Client: The target is a DNA base-flipping protein, or possibly one domain of it: MQEFILHETNKSQFWLVLKQILSTGKRWRIKISEYREKRSLPQNSLMWKWNTEIADQLSATGVDRFTDEEVHEWLKDMYCPATPVTVFGMTRYVKSTRQLDIGEMHKYLTDIDQWAHQKGLRLTIPDNCEYLDLKRRQEE

The starting binder is a nanobody: QVQLQESGGGLVQPGGSLRLSCAASGSISSFFAMGWYRQPPGKQREWVATIFRGGLPIYADSVKGRFAISRDNAKNTVYLQMNDLKPEDTAVYYCNALRRGISSWGQGTQVTVSS

Backbone model:
Amino acid sequence: MQEFILHETNKSQFWLVLKQILSTGKRWRIKISEYREKRSLPQNSLMWKWNTEIADQLSATGVDRFTDEEVHEWLKDMYCPATPVTVFGMTRYVKSTRQLDIGEMHKYLTDIDQWAHQKGLRLTIPDNCEYLDLKRRQEE
Amino acid sequence: QVQLQESGGGLVQPGGSLRLSCAASGSISSFFAMGWYRQPPGKQREWVATIFRGGLPIYADSVKGRFAISRDNAKNTVYLQMNDLKPEDTAVYYCNALRRGISSWGQGTQVTVSS
Repeated sequence: MQEFILHETNKSQFWLVLKQILSTGKRWRIKISEYREKRSLPQNSLMWKWNTEIADQLSATGVDRFTDEEVHEWLKDMYCPATPVTVFGMTRYVKSTRQLDIGEMHKYLTDIDQWAHQKGLRLTIPDNCEYLDLKRRQEE
Repeated sequence: QVQLQESGGGLVQPGGSLRLSCAASGSISSFFAMGWYRQPPGKQREWVATIFRGGLPIYADSVKGRFAISRDNAKNTVYLQMNDLKPEDTAVYYCNALRRGISSWGQGTQVTVSS
């Protein structure tokens, strides 16, 4: 099955494809769906980027050295919801970012972003990342 | 497995001061962070202040300039000096400590700010 990614710059090429298939004398079914780029910085990668940026800024104050793993644990304590996990038939509640779905992780990242802004900490938001994509969708 | 015990709560008039203490059952010198949260009547628990290893403090905007967090590693105790108290500061105050990914909570101490 052929796939054509249509946009403003290739309309003429699309018309050529249509002319070709119509010349066969056959009837064609065309399905159209929105094209979305597959690769965007994942939520987990952005989370670790922010943990590192926060740790570096806290360390730059000169009071002590802080690691991204320590920041990770502290932010989880502040913002990560506890989720049930069943182990050997027993339910336990854990704060693990690996247990968060896309929406829960987005809220977690949003809480961190808002907190950092309020405290004058600088976080980098890459132009092509899932966090920014989700944020734009919520603003529609 | 550190145990935390808060003290110093009570009833105070608006504009007054209180100092909360959080005594830990063991050494706090290596703890990444210790801090205070509060739960106002009928509301969710909210963050108040954190003091990181080495003594770096951070505060919620609602208490900045009025509250001061400090730690005394020799006494294994964290303090919250609360000045210029307002009725909105009425809450149960909880001490929290983070050690190697394990979060410990105290039982809480009531602070009531009322005329």

Where do they meet?

Consultant: On a target surface that includes helical residues Glu70, Glu73, Trp74, Asp77, Met78, Trp115 and Lys119, plus a loop from Val63 to Phe66. Numbering is sequential along each chain, not by an antibody scheme. The structures are computed, and every statement about binding comes from a prediction of the interface, not a measurement.

Client: What does p.Thr50Val do in the nanobody's CDR2?

Consultant: Thr50 rests against the target's Trp74. With valine, predicted binding is much weaker, and no reliable pose emerges. The two side chains are similar in size, so the missing hydroxyl probably matters. The starting design remains the running best.

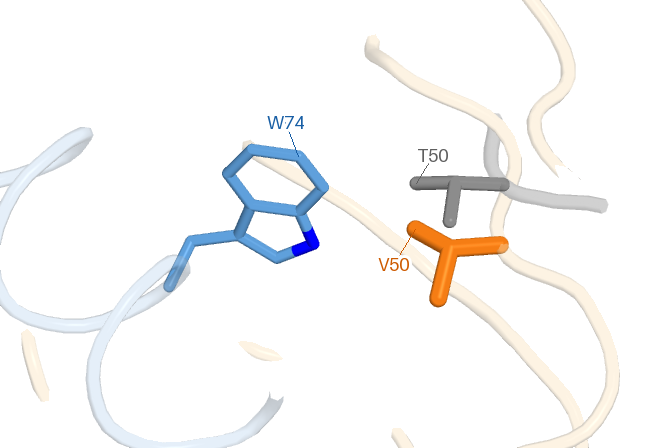
The p.Thr50Val site beside target Trp74, with the old side chain gray, the new one orange and target residues blue. In every panel, a dashed line is a polar contact in that particular model; the discussion ignores those that don't recur across predictions.

Client: What about p.Gly54Ser with p.Arg100Lys?

Consultant: Gly54, in CDR2, grazes the target's Val63, while Arg100, in CDR3, has no lasting contact. This mutant is more likely to bind, by the model, and becomes the running best. Ser54 brushes the target's Asp64 and Lys100 stays free, which does little to explain the gain.

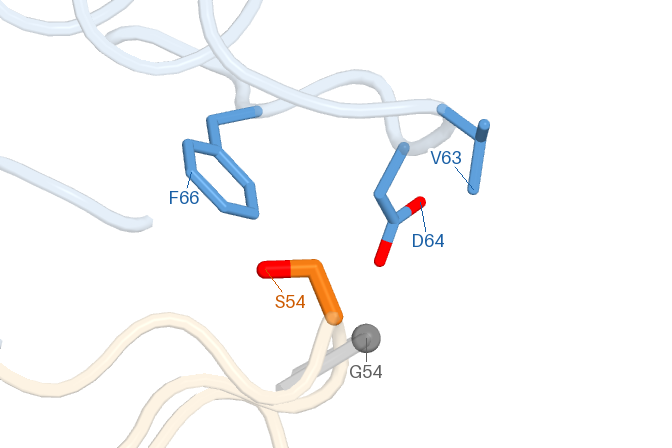
The p.Gly54Ser substitution near target Val63, Asp64 and Phe66.

Client: And p.Ile58Gln?

Consultant: Ile58, in CDR2, lies against the target's Trp74, Trp115 and Lys119. Predicted binding weakens sharply, so the substitution is dropped. Glutamine loses Trp74 and only skims the other two. A polar amide is presumably a poor cover for these aromatic rings.

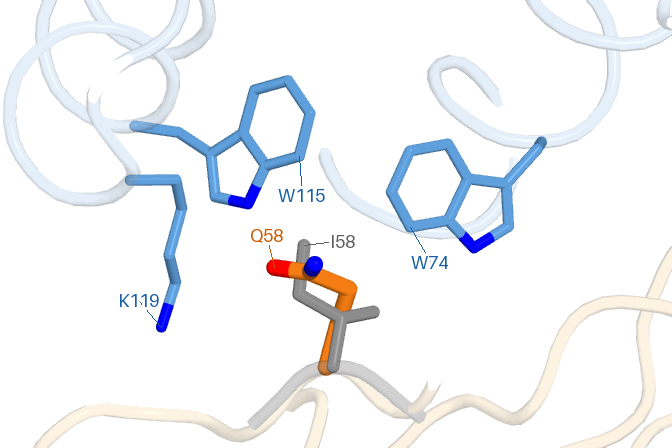
The p.Ile58Gln substitution with target Trp74, Trp115 and Lys119.

Client: How does p.Phe32Arg fare with p.Gly101Tyr?

Consultant: Phe32, in CDR1, contacts the target's Phe66, Glu70 and Trp74, and Gly101, in CDR3, just reaches Glu73. By the model, the mutant is far less likely to bind, and it is set aside. Its placement is uncertain. Putting a charge among aromatic rings could be responsible, as could adding bulk at 101.

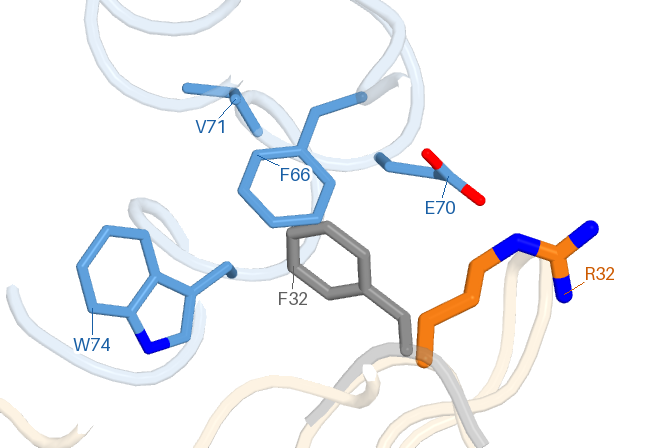
The p.Phe32Arg mutant laid onto the earlier pose, with target Phe66, Glu70, Val71 and Trp74.

Client: Suppose we pair p.Phe32Met with p.Leu98Phe?

Consultant: Phe32 has those same partners, and Leu98, in CDR3, leans on the target's Glu73 and Trp74. The pair gives much weaker predicted binding and is not kept. The model finds no dependable arrangement. Both new residues are hydrophobic, so shape may matter as well as greasiness.

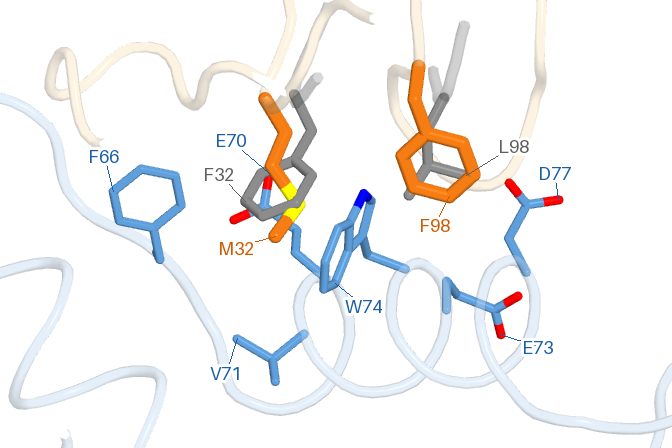
The p.Phe32Met and p.Leu98Phe substitutions with target Phe66, Glu70, Val71, Glu73, Trp74 and Asp77.

Client: What happens with p.Phe32Tyr, p.Phe52Leu and p.Ile58Asn?

Consultant: All three original residues touch the target's Trp74, with Phe52, in CDR2, also meeting its Leu58 and Phe66. Predicted binding falls steeply, and the running best stands. There is no trustworthy pose to inspect. Asn58 may repeat glutamine's polarity problem, but the three effects cannot be separated.

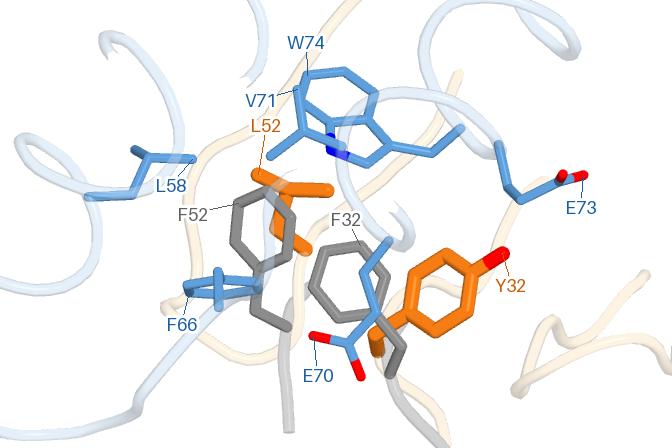
The p.Phe32Tyr and p.Phe52Leu substitutions with target Leu58, Phe66, Glu70, Val71, Glu73 and Trp74.

Client: And p.Ile58Phe, p.Tyr59Arg and p.Asn96Asp together?

Consultant: Ile58 covers the two target tryptophans, neighboring Tyr59 hydrogen-bonds through its backbone to the target's Lys119, and Asn96, in CDR3, lightly touches Asp77. This mutant is much less likely to bind, by the model, and is discarded.

Phe58 keeps isoleucine's partners and adds the target's Leu58, while Arg59 keeps the backbone bond. Asp96, however, puts a negative charge beside Asp77, so repulsion is a plausible cause. The binder's Tyr37 gains a hydrogen bond to Asp77, but its Trp47, Leu98 and Trp105 lose contact with Trp115, Glu73 and Asp77, respectively.

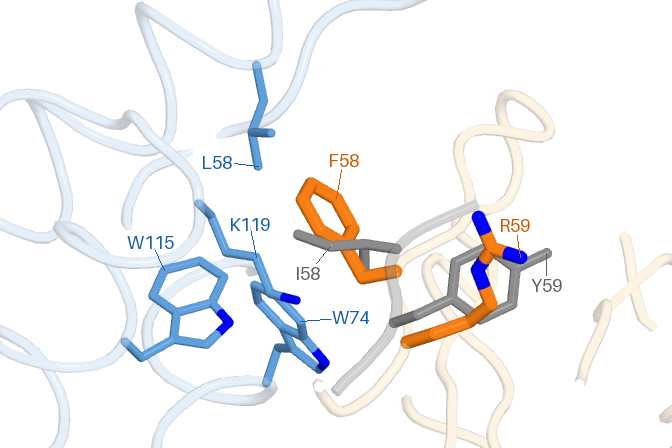
The p.Ile58Phe and p.Tyr59Arg substitutions with target Leu58, Trp74, Trp115 and Lys119.

Client: What does p.Ile58Met do alone?

Consultant: It replaces the isoleucine touching the target's Trp74, Trp115 and Lys119. Predicted binding is stronger, making this the running best. Methionine lies against both tryptophans. It is flexible like glutamine but nonpolar, and may settle onto the rings better than branched isoleucine.

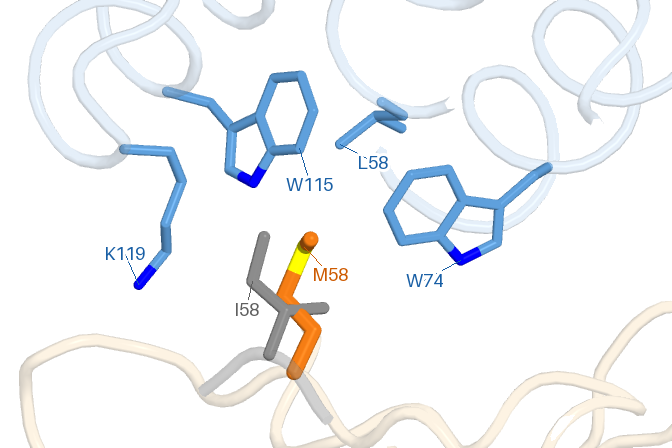
The p.Ile58Met substitution with target Leu58, Trp74, Trp115 and Lys119.

Client: How about p.Phe32Leu, p.Phe52Val and p.Ser103Leu?

Consultant: Both phenylalanines contact the target's Phe66 and Trp74, and Ser103, in CDR3, hydrogen-bonds to its Asp77. The model makes this mutant far less likely to bind, so it goes no further. No convincing complex forms. Losing either ring or the hydroxyl could account for that.

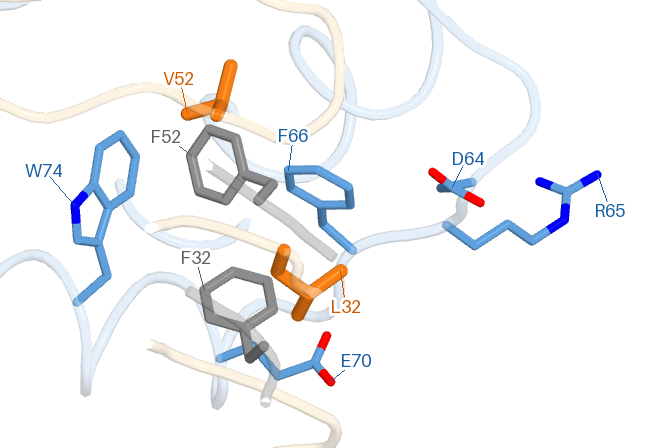
The p.Phe32Leu and p.Phe52Val substitutions with target Asp64, Arg65, Phe66, Glu70 and Trp74.

Client: And p.Phe52Tyr with p.Leu56Thr?

Consultant: Phe52 sits against the target's Phe66 and Trp74, while Leu56, also in CDR2, skims Val63 and Phe66. Predicted binding is far weaker, and neither substitution stays. The pose is unresolved, but both add a hydroxyl near a nonpolar patch, where burying one may be costly.

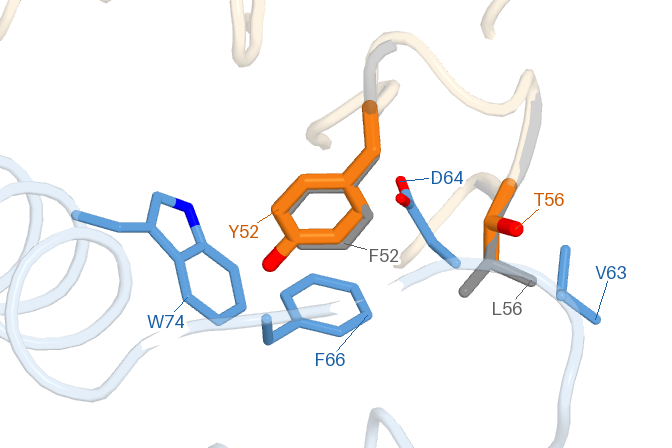
The p.Phe52Tyr and p.Leu56Thr mutant laid onto the earlier pose, with target Val63, Asp64, Phe66 and Trp74.

Client: What comes of p.Pro57Leu?

Consultant: Pro57, in CDR2, makes no consistent contact with the target. Predicted binding is essentially unchanged, as is the running best. Leucine also stays clear of the target, which probably explains the indifference.

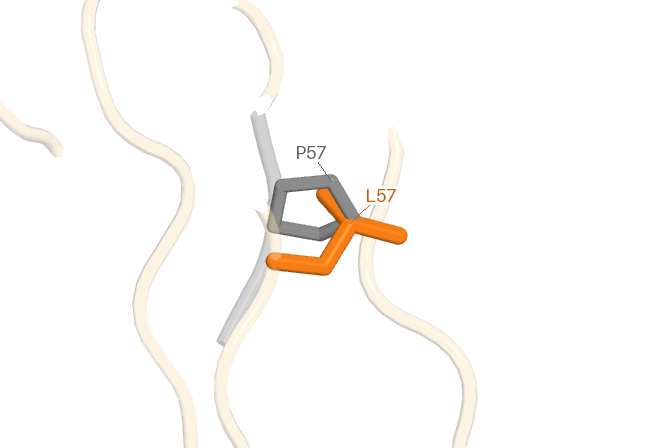
The p.Pro57Leu substitution, with no target residue close enough to draw.

Client: What if p.Pro57Leu comes with p.Ser54Gly and p.Ile102Leu?

Consultant: Ser54 now rests on the target's Val63 and Asp64, while Pro57 and CDR3's Ile102 have no regular partner. The mutant is more likely to bind, by the model, and takes over as the running best.

The restored Gly54 makes a backbone hydrogen bond to Asp64, and neither new leucine engages the target. The binder's Trp47 gains contact with Trp74, and its Leu56 with Phe66. CDR2 may be seated better, but glycine cannot take sole credit, especially as serine was part of an earlier gain.

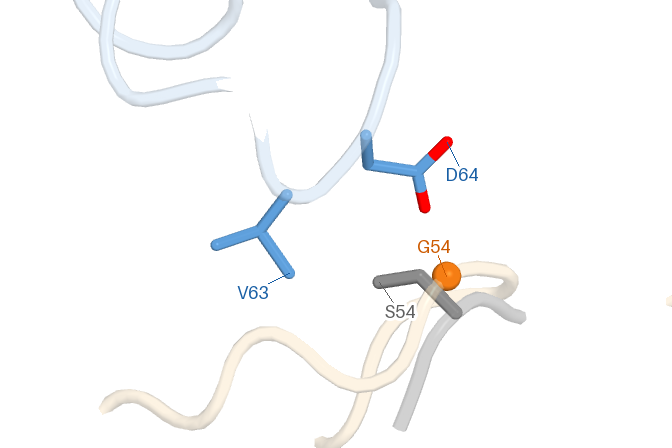
The p.Ser54Gly substitution near target Val63 and Asp64.

Client: What about p.Asn96Phe?

Consultant: In the running best, Asn96 hydrogen-bonds to the target's Asp77. Much weaker predicted binding follows, so asparagine stays. Phenylalanine cannot make that bond and only grazes Asp77. The binder's Tyr37 gains a bond to Asp77 and Trp105 loses contact with it, while Phe32 trades the target's Phe66 for Glu73. Together with Asp96, this suggests the position suits a neutral hydrogen-bond donor.

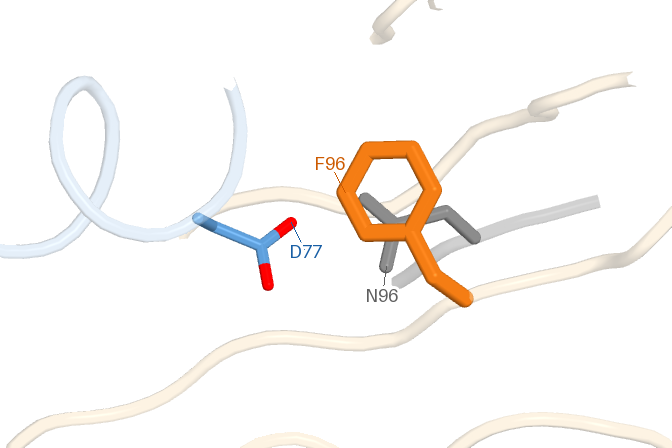
The p.Asn96Phe substitution beside target Asp77.

Client: And p.Phe52Tyr with p.Gly54Ser?

Consultant: Phe52 contacts the target's Phe66 and Trp74, and Gly54 has its backbone bond to Asp64. By the model, binding becomes far less likely, and the pair is rejected. No reliable pose appears. Ser54 was tolerated before and both Tyr52 mutants fare badly, so tyrosine is the likelier cause, though it is never tested alone.

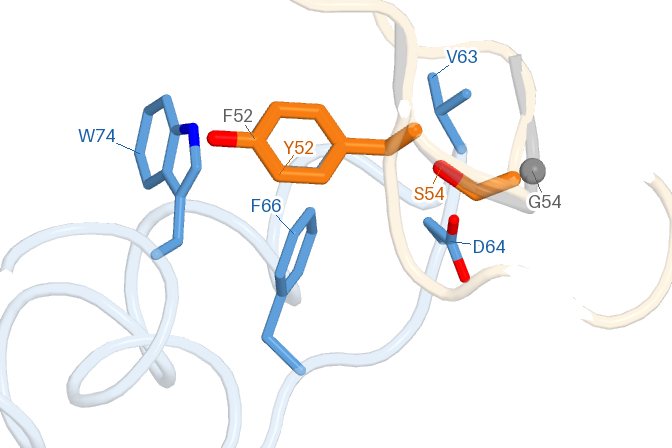
The p.Phe52Tyr and p.Gly54Ser mutant laid onto the earlier pose, with target Val63, Asp64, Phe66 and Trp74.

Client: How does p.Leu98Pro fare?

Consultant: Leu98 lies against the target's Glu73 and Trp74. Predicted binding stays about level, and the running best keeps leucine. Proline holds both contacts. Elsewhere, the binder's Phe52, Arg53 and Lys100 gain contacts, while Trp47, Gly54 and Leu56 lose their recent ones, so the changes may offset each other.

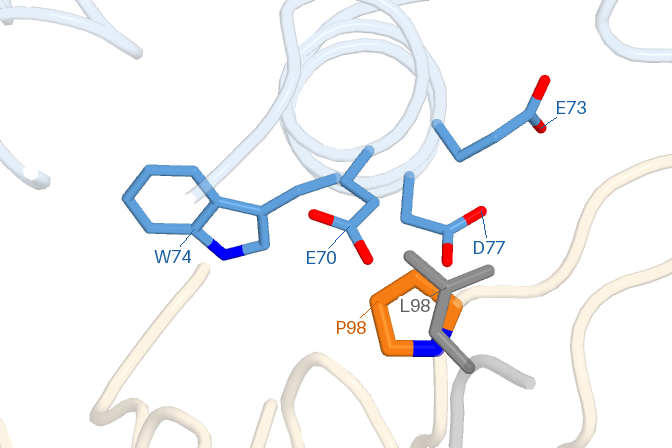
The p.Leu98Pro substitution with target Glu70, Glu73, Trp74 and Asp77.

Client: Which design is best overall?

Consultant: The one carrying p.Pro57Leu, p.Ile58Met, p.Arg100Lys and p.Ile102Leu relative to the start. Its predicted binding is much stronger than the starting design's, with a confidently modelled interface: QVQLQESGGGLVQPGGSLRLSCAASGSISSFFAMGWYRQPPGKQREWVATIFRGGLLMYADSVKGRFAISRDNAKNTVYLQMNDLKPEDTAVYYCNALRKGLSSWGQGTQVTVSS

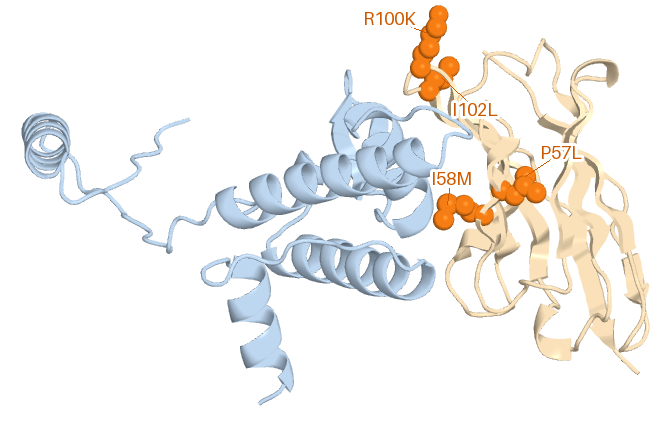
The final complex, with the target pale blue, the binder pale orange and side chains that differ from the start as orange spheres.

Client: So what does this target want from a binder?

Consultant: The predictions favor nonpolar cover for its aromatic patch of Phe66, Trp74 and Trp115. The binder supplies Phe32, Phe52, framework Trp47, a flexible methionine at 58, and leucine or proline at 98. The case for the two phenylalanines rests on combined substitutions.

They also favor well-placed polar groups. Thr50 hydrogen-bonds to the target's Trp74 in the final model, and Asn96 and Ser103 bond to its Asp77. The binder's Arg53 and Asp61 form salt bridges with Glu70 and Lys119, though neither is varied. Position 57 appears permissive.

The predictions argue against removing the hydroxyl at 50, placing a polar amide at 58 or putting a bulky ring at 96. More tentatively, avoid replacing either phenylalanine, even with tyrosine, or bringing a negative charge next to the target's Asp77.